Designing a minibinder against a GrpB family protein

The target is a GrpB family protein from Bacillales.

Target sequence: MDCLPADISRFVPAPHERKGTKRLIGGMTMQIDEPVHLEPYDESWRELYLSERERLLRSVGELTKAIEHFGSTSVPGMTAKPIIDILVGVEDPSAAADEIIRRLNGIGYEHLGEAGIPGRRYFRQRGLHDYNVHVVQYRGELWNNNLLLRDYLREHPEEAQRYSDMKEHILERDAQTLLSYSDQKHAFVSGLLERAAAWAGA

Starting binder: QDEEEELEELLEEFYEWLRAYLEYNYPDNKLVEYFFDDFDKEFVYYIYKRLDAKEFETEEEFEEELEELLFEFFFDDGF

Predicted starting complex, target first:
């Protein structure tokens, strides 16, 4: 049985096999009132990336092999949350982890570990503009796959549109559909990566 | 020093509770399985801090916040 601080334990439910129905996260009524906000592609996202890249270089540049814009905001024409995703490639994410964390903390980034994606150090900065930094091994699997997917989507607007439509469709569904969101998204992205790999090898 | 050890024990207890909660409520979700393959102390600490900073009147409110935090990060692969 879990043991939490007194204040939080007043309201923390124990995990019980006898609890009736599963709690649905973001039930239709709860999640529909606060939808995930996707924005049309905004040309300013590239300039926001370039500006933040300069800040990152001043902070962790000597520890870094390369820095890239990636994710949906890096693909012209794709709808996205207005959060700039940045891939920071280092030789060995484990070897200099404490120094990277300290330096990124020093410019306003909060470290969240792997946050569900093994092999990365994930950081967030929220303020006037929003940024996610993913520190990964340079030319490792995460580096290669994320950039391959980005490059593929940049060259195939119809695939970018299908992915945008799929995300919007999934986000409009009920809470049980939201609970399966990560599985549906993962399967779709896996298919995209297979097509991207075939494209790059051709 | 003693405070650091107490925090670490608390985080391990919260991690075990969180694992049991998610395995019970989402037994076939592969990202839940990935999340618990390795103990992610920094992420568990972040979740704990966000929950501890709020007051909840019901278990439902606590579970809603917990799952919103988790889904925010499970969906945040950049794409």
């Amino acid at each position: 049985m879990d043991c939490l601080p007194a204040d939080i334990s007043r309201f923390v439910p124990a995990p019980h096999e006898r609890k009736g129905t599963k709690r649905l996260i973001g039930g239709m009524t709860m999640q529909i009132d606060e939808p995930v906000h996707l924005e049309p592609y905004d040309e300013s996202w590239r300039e926001l990336y370039l500006s933040e890249r300069e800040r990152l270089l001043r902070s962790v540049g000597e520890l870094t092999k390369a820095i890239e814009h990636f994710g949906s905001t890096s693909v012209p024409g794709m709808t996205a949350k207005p959060i700039i995703d940045i891939l920071v490639g280092v030789e060995d994410p484990s070897a200099a982890a404490d120094e990277i964390i300290r330096r990124l903390n020093g410019i306003g980034y909060e470290h969240l570990g792997e946050a569900g994606i093994p092999g990365r150090r994930y950081f967030r900065q929220r303020g006037l503009h929003d940024y996610n930094v993913h520190v990964v091994q340079y030319r490792g699997e995460l580096w290669n796959n994320n950039l391959l997917l980005r490059d593929y989507l940049r060259e195939h607007p119809e695939e970018a549109q299908r992915y945008s439509d799929m995300k919007e469709h999934i986000l409009e569904r009920d809470a049980q559909t939201l609970l399966s969101y990560s599985d549906q998204k993962h399967a779709f992205v896996s298919g995209l990566l297979e097509r991207a790999a075939a494209w790059a090898g051709a | 020093q003693d405070e650091e050890e107490e925090l670490e024990e608390l985080l391990e207890e919260f991690y075990e509770w969180l694992r049991a909660y998610l395995e019970y409520n989402y037994p076939d979700n592969k990202l839940v399985e990935y999340f618990f393959d390795d103990f992610d102390k920094e992420f568990v600490y972040y979740i704990y801090k966000r929950l501890d900073a709020k007051e909840f009147e019901t278990e439902e409110e606590f579970e809603e916040e917990l799952e919103e935090l988790l889904f925010e990060f499970f969906f945040d692969d950049g794409f």

Every structure and outcome here is computed, and none is measured.

After N29S, E42R and F43Y, the binder is predicted to lose affinity relative to the starting sequence, which remains the parent. Loop residue N29 normally hydrogen-bonds to the backbone of target L179, while in helix 3, E42 lies against target H111 and L112, and F43 against target A115. The variant cannot be placed reliably, so no single replacement can be blamed.

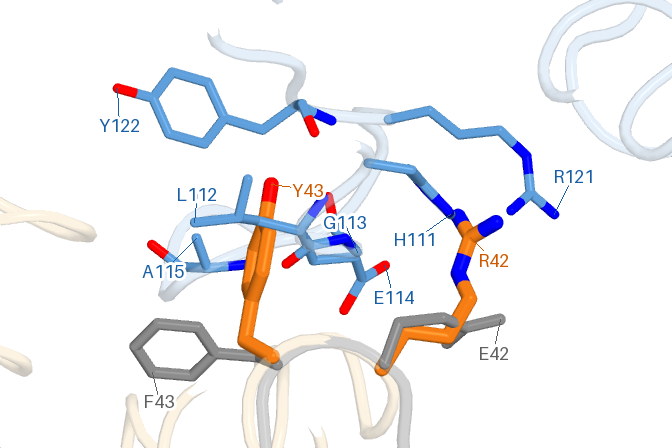
E42R and F43Y overlaid on the parent's pose near target H111, L112 and A115, with old side chains gray, new ones orange and target residues blue. Throughout, dashed lines are the polar contacts of just the one model drawn; the text goes by what most predictions agree on, which may be fewer bonds.

The E42H, Y46R, E63F variant shows reduced predicted binding and is set aside. In helix 3 of the parent, Y46 rests on target E110 and L112 and hydrogen-bonds to target R124. An arginine here might repel R124, but there is no dependable pose to confirm this, and the other replacements may contribute.

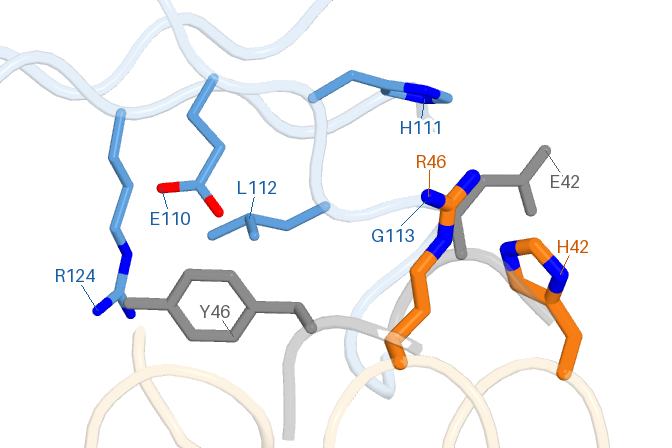
Y46R and E42H near target E110, H111, L112 and R124.

Predicted affinity after E59Q and F79W is improved, making this the parent sequence. Binder position 59 has no steady contact before or after. The terminal F79 occupies a pocket lined by target F70, G71, L149, R150, L153 and Y163. In a shifted pose, tryptophan keeps these neighbors, adds packing against target S72 and V75, and hydrogen-bonds to target N146. Its larger ring and NH donor probably suit the pocket better.

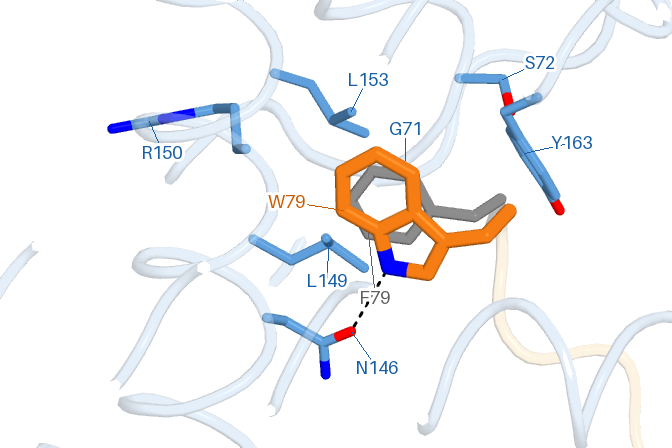
F79W among target S72, N146, L149 and Y163.

Owing to Y24L, L51V, L69K and D76L, the modelled complex weakens greatly, and the parent stands. Of the original residues, only D76 in the binder's tail is well engaged, hydrogen-bonding to target R120 through its backbone and to target Y122 and N132. Leucine's side chain cannot form such bonds, a plausible cause, although the variant yields no trustworthy pose.

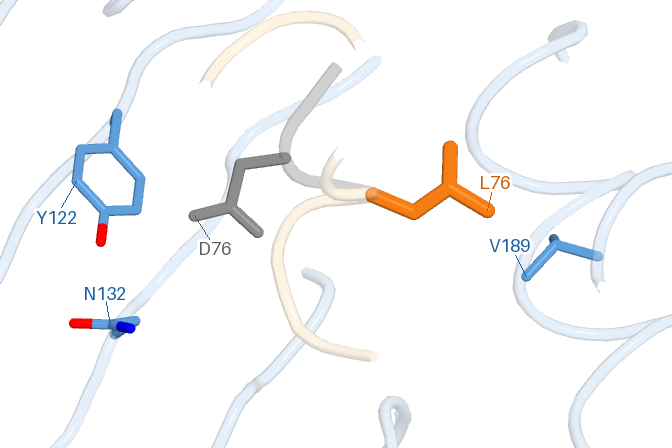
D76L near target Y122 and N132.

It is the F43W, E63N, F71M variant that comes next, and its predicted binding is far weaker than the parent's. Binder F43 had contacted target L112 and A115, and F71 in helix 4 had met target L178 and Y181. A bulkier ring or a flexible methionine may fit these surfaces poorly, but the new arrangement is uncertain. The variant is dropped.

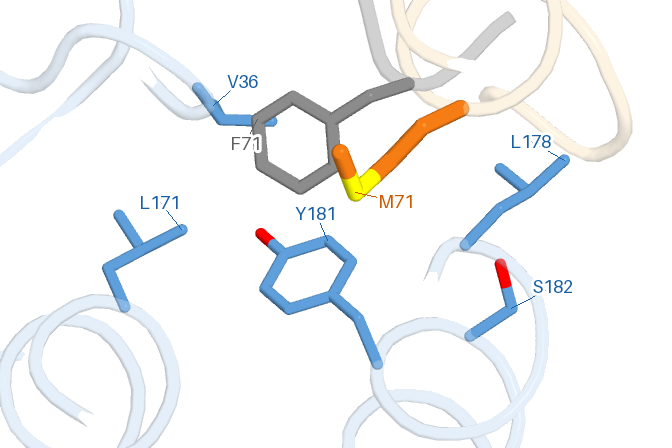
F71M near target L178 and Y181.

After E65Q, F71Y and F74L in helix 4, the binder is expected to show parity with the parent, which is retained. Q65 removes a negative charge near target D33, and Y71 extends its packing to target I32 and V36. However, L74 loses target G116, and binder R50 loses a salt bridge to target D33. Gains and losses may cancel.

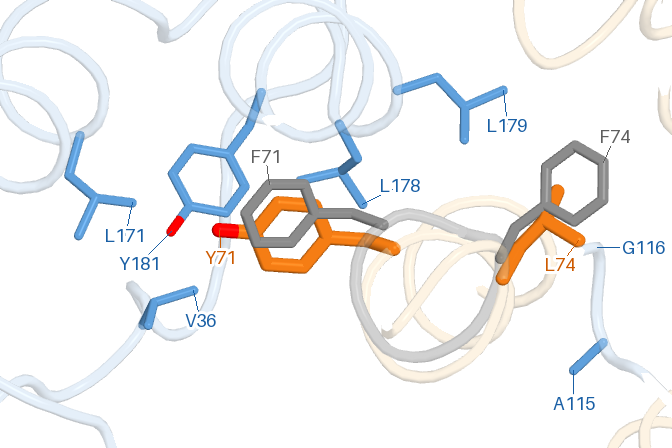
F71Y and F74L near target V36, A115, G116 and Y181.

The F75G variant shows improved predicted binding and becomes the parent. At the end of helix 4, glycine gives up the ring's contact with target G116 but keeps the backbone hydrogen bond to target A115. The pose shifts, parting binder E65 and E72 from the like-charged target D33 at the cost of the R50 salt bridge. Reduced repulsion or a freer backbone may explain the gain.

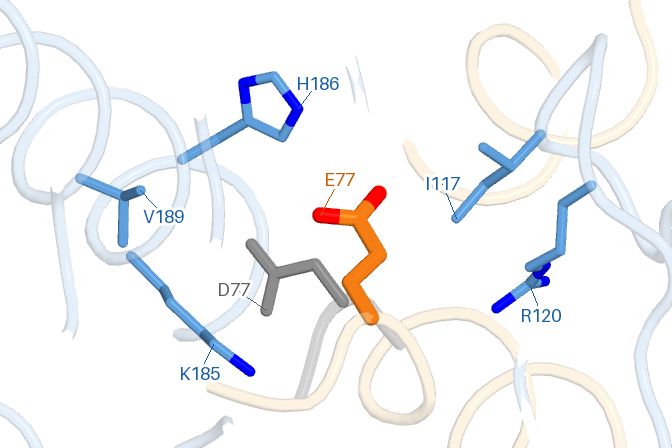
D77E near target R120 and K185.



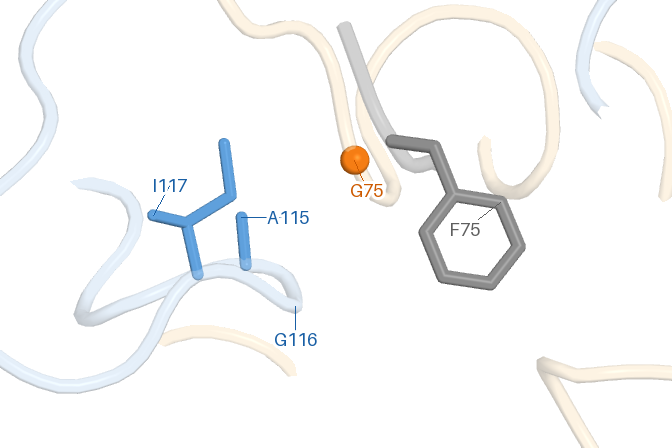
F75G beside target A115, G116 and I117.

Predicted affinity after R50K, F73V, F74I and G78P is improved, and all four are carried forward. Binder R50 sat near the positive target R124, whereas K50 forms a salt bridge with target E110. In the tail, P78 keeps the backbone bond to target S72 and adds packing against target F70 and D85. V73 retains only target L112, and I74 moves to target L179. Better charge pairing and a stiffer tail may both help, but neither is isolated.

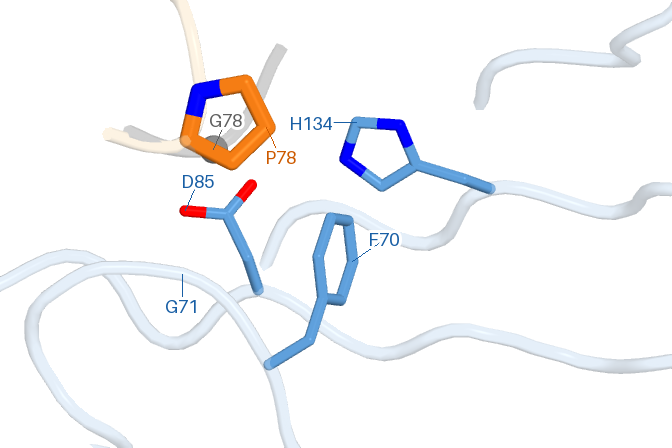
G78P near target F70, G71, D85 and H134.

Owing to F14L, Y21V, F35M and E68R, the predicted complex weakens, leaving the parent in place. Helices 1 and 2 lose aromatic rings that lay against target F11, R18, A115 and G116. V21 finds target L24 and M28 in a shifted pose, but L14 and M35 merely graze the surface, and R68 has no steady partner. Thinner packing is a likely cause.

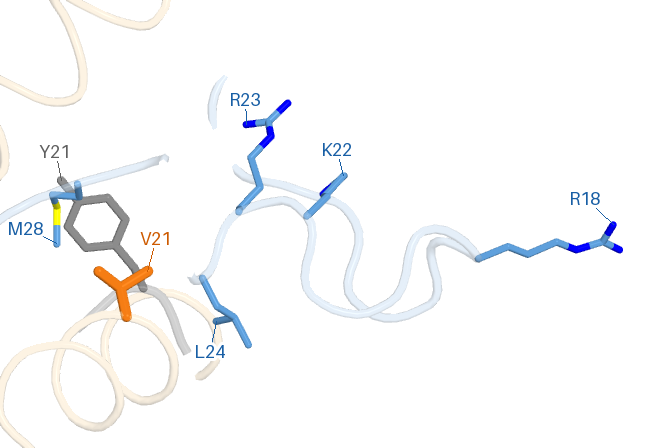
Y21V near target R18, L24 and M28.

It is the Y24E, N25T, D52I, W79R variant that is assessed here, and its computed binding is far weaker, so it is discarded. R79 loses the tryptophan's pocket contacts and sits near the like-charged target K185, while binder P78 loses its bond to target S72. The other replaced residues offered little favorable contact, which points to the pocket as the main loss.

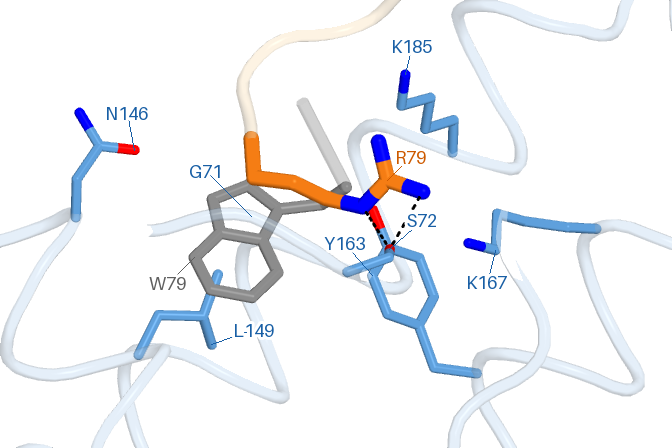
W79R near target S72, N146, Y163 and K185.

After L31S, the binder is predicted to match the parent in affinity, and leucine is kept. This helix 2 position trades packing against target S182 and D183 for a hydrogen bond to D183, suggesting that this polar patch accepts either kind of contact.

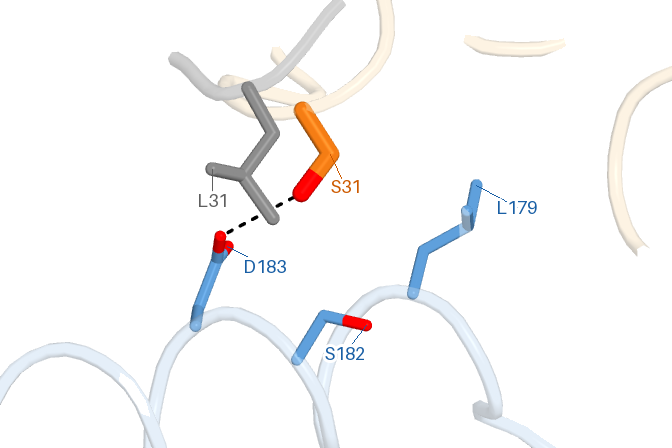
L31S beside target L179, S182 and D183.

The W17Y, Y34R, E68R variant shows improved modelled binding and becomes the parent. In helix 1, Y17 keeps target V12 and P13 but releases target F11, which binder F56 now contacts. Two idle positions gain partners: R34 in helix 2 hydrogen-bonds to the backbone of target G116, and R68 in helix 4 forms a salt bridge with target E34. These links probably help, though E68R made no such bridge in its earlier combination.

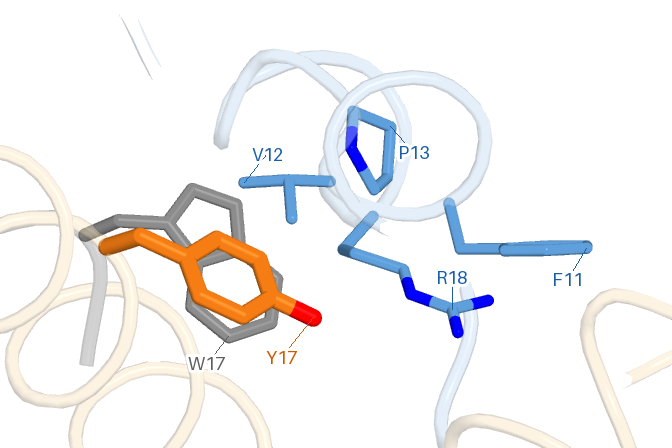
W17Y near target F11, V12 and P13.

Predicted affinity after E13P, Y24D and D77E is essentially unchanged, and the parent stays. P13 makes no steady contact, and D24 loses the tyrosine's packing and hydrogen bond with target K19. E77 keeps the salt bridge to target K185 and adds a hydrogen bond to target S182, perhaps compensating. The setting matters here. An earlier variant, made just before F75G, combines L7R, F14K, E23M and D77E; it is predicted to bind far worse, has no reliable pose and is not kept. Binder L7, F14 and E23 had no steady target contact in that parent, so disruption of the fold by the new charges in helix 1 is a possible cause.

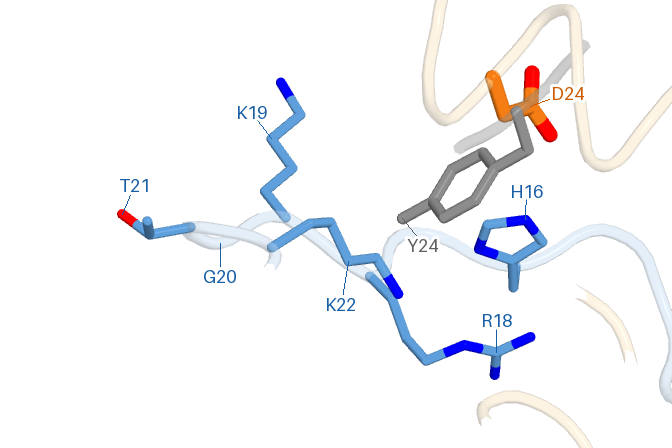
Y24D near target R18, K19 and G20.

It is the D38N variant that is considered here, and its expected binding is on par with the parent's. Neither side chain at this loop position holds a target contact, so removing the charge seems to matter little. The replacement is not adopted.

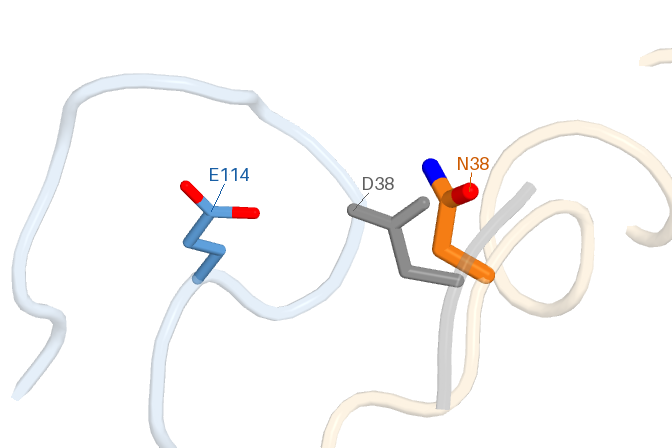
D38N near target E114.

The best design carries W17Y, Y34R, R50K, E59Q, E68R, F73V, F74I, F75G, G78P and F79W. It is predicted to bind far better than the start, with a confidently modelled interface.

Final binder: QDEEEELEELLEEFYEYLRAYLEYNYPDNKLVERFFDDFDKEFVYYIYKKLDAKEFETQEEFEEELERLLFEVIGDDPW

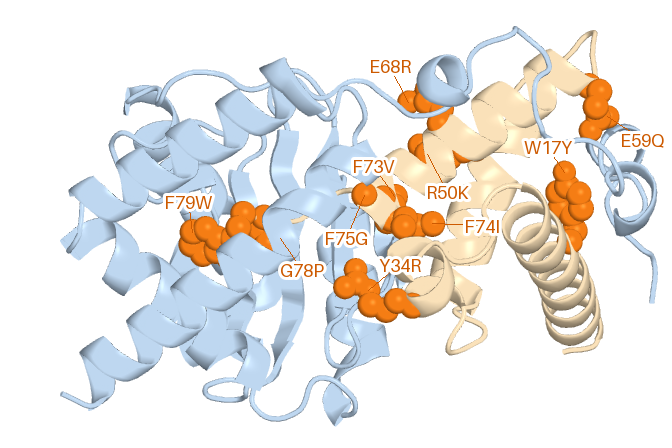
The final complex, with the target pale blue, the binder pale orange and side chains that differ from the start as orange spheres.

The predictions favor a binder anchored by its tail: tryptophan at position 79 in the pocket around target F70, N146 and L149, proline at 78, an acid at 77 facing target K185, aspartate at 76 bonding to target Y122 and N132, and glycine at 75. Along the helices, the favored designs place lysine at 50 beside target E110, arginine at 68 beside target E34, and arginine at 34 near the target backbone, while retaining aromatic residues at 35, 43, 46 and 71. Binder positions 31 and 38 tolerate the polar replacements tried. The predictions argue against a positive charge at 79, a hydrophobic residue at 76, and stripping large hydrophobic side chains from helix 1, although each of these warnings rests on replacements made in combination.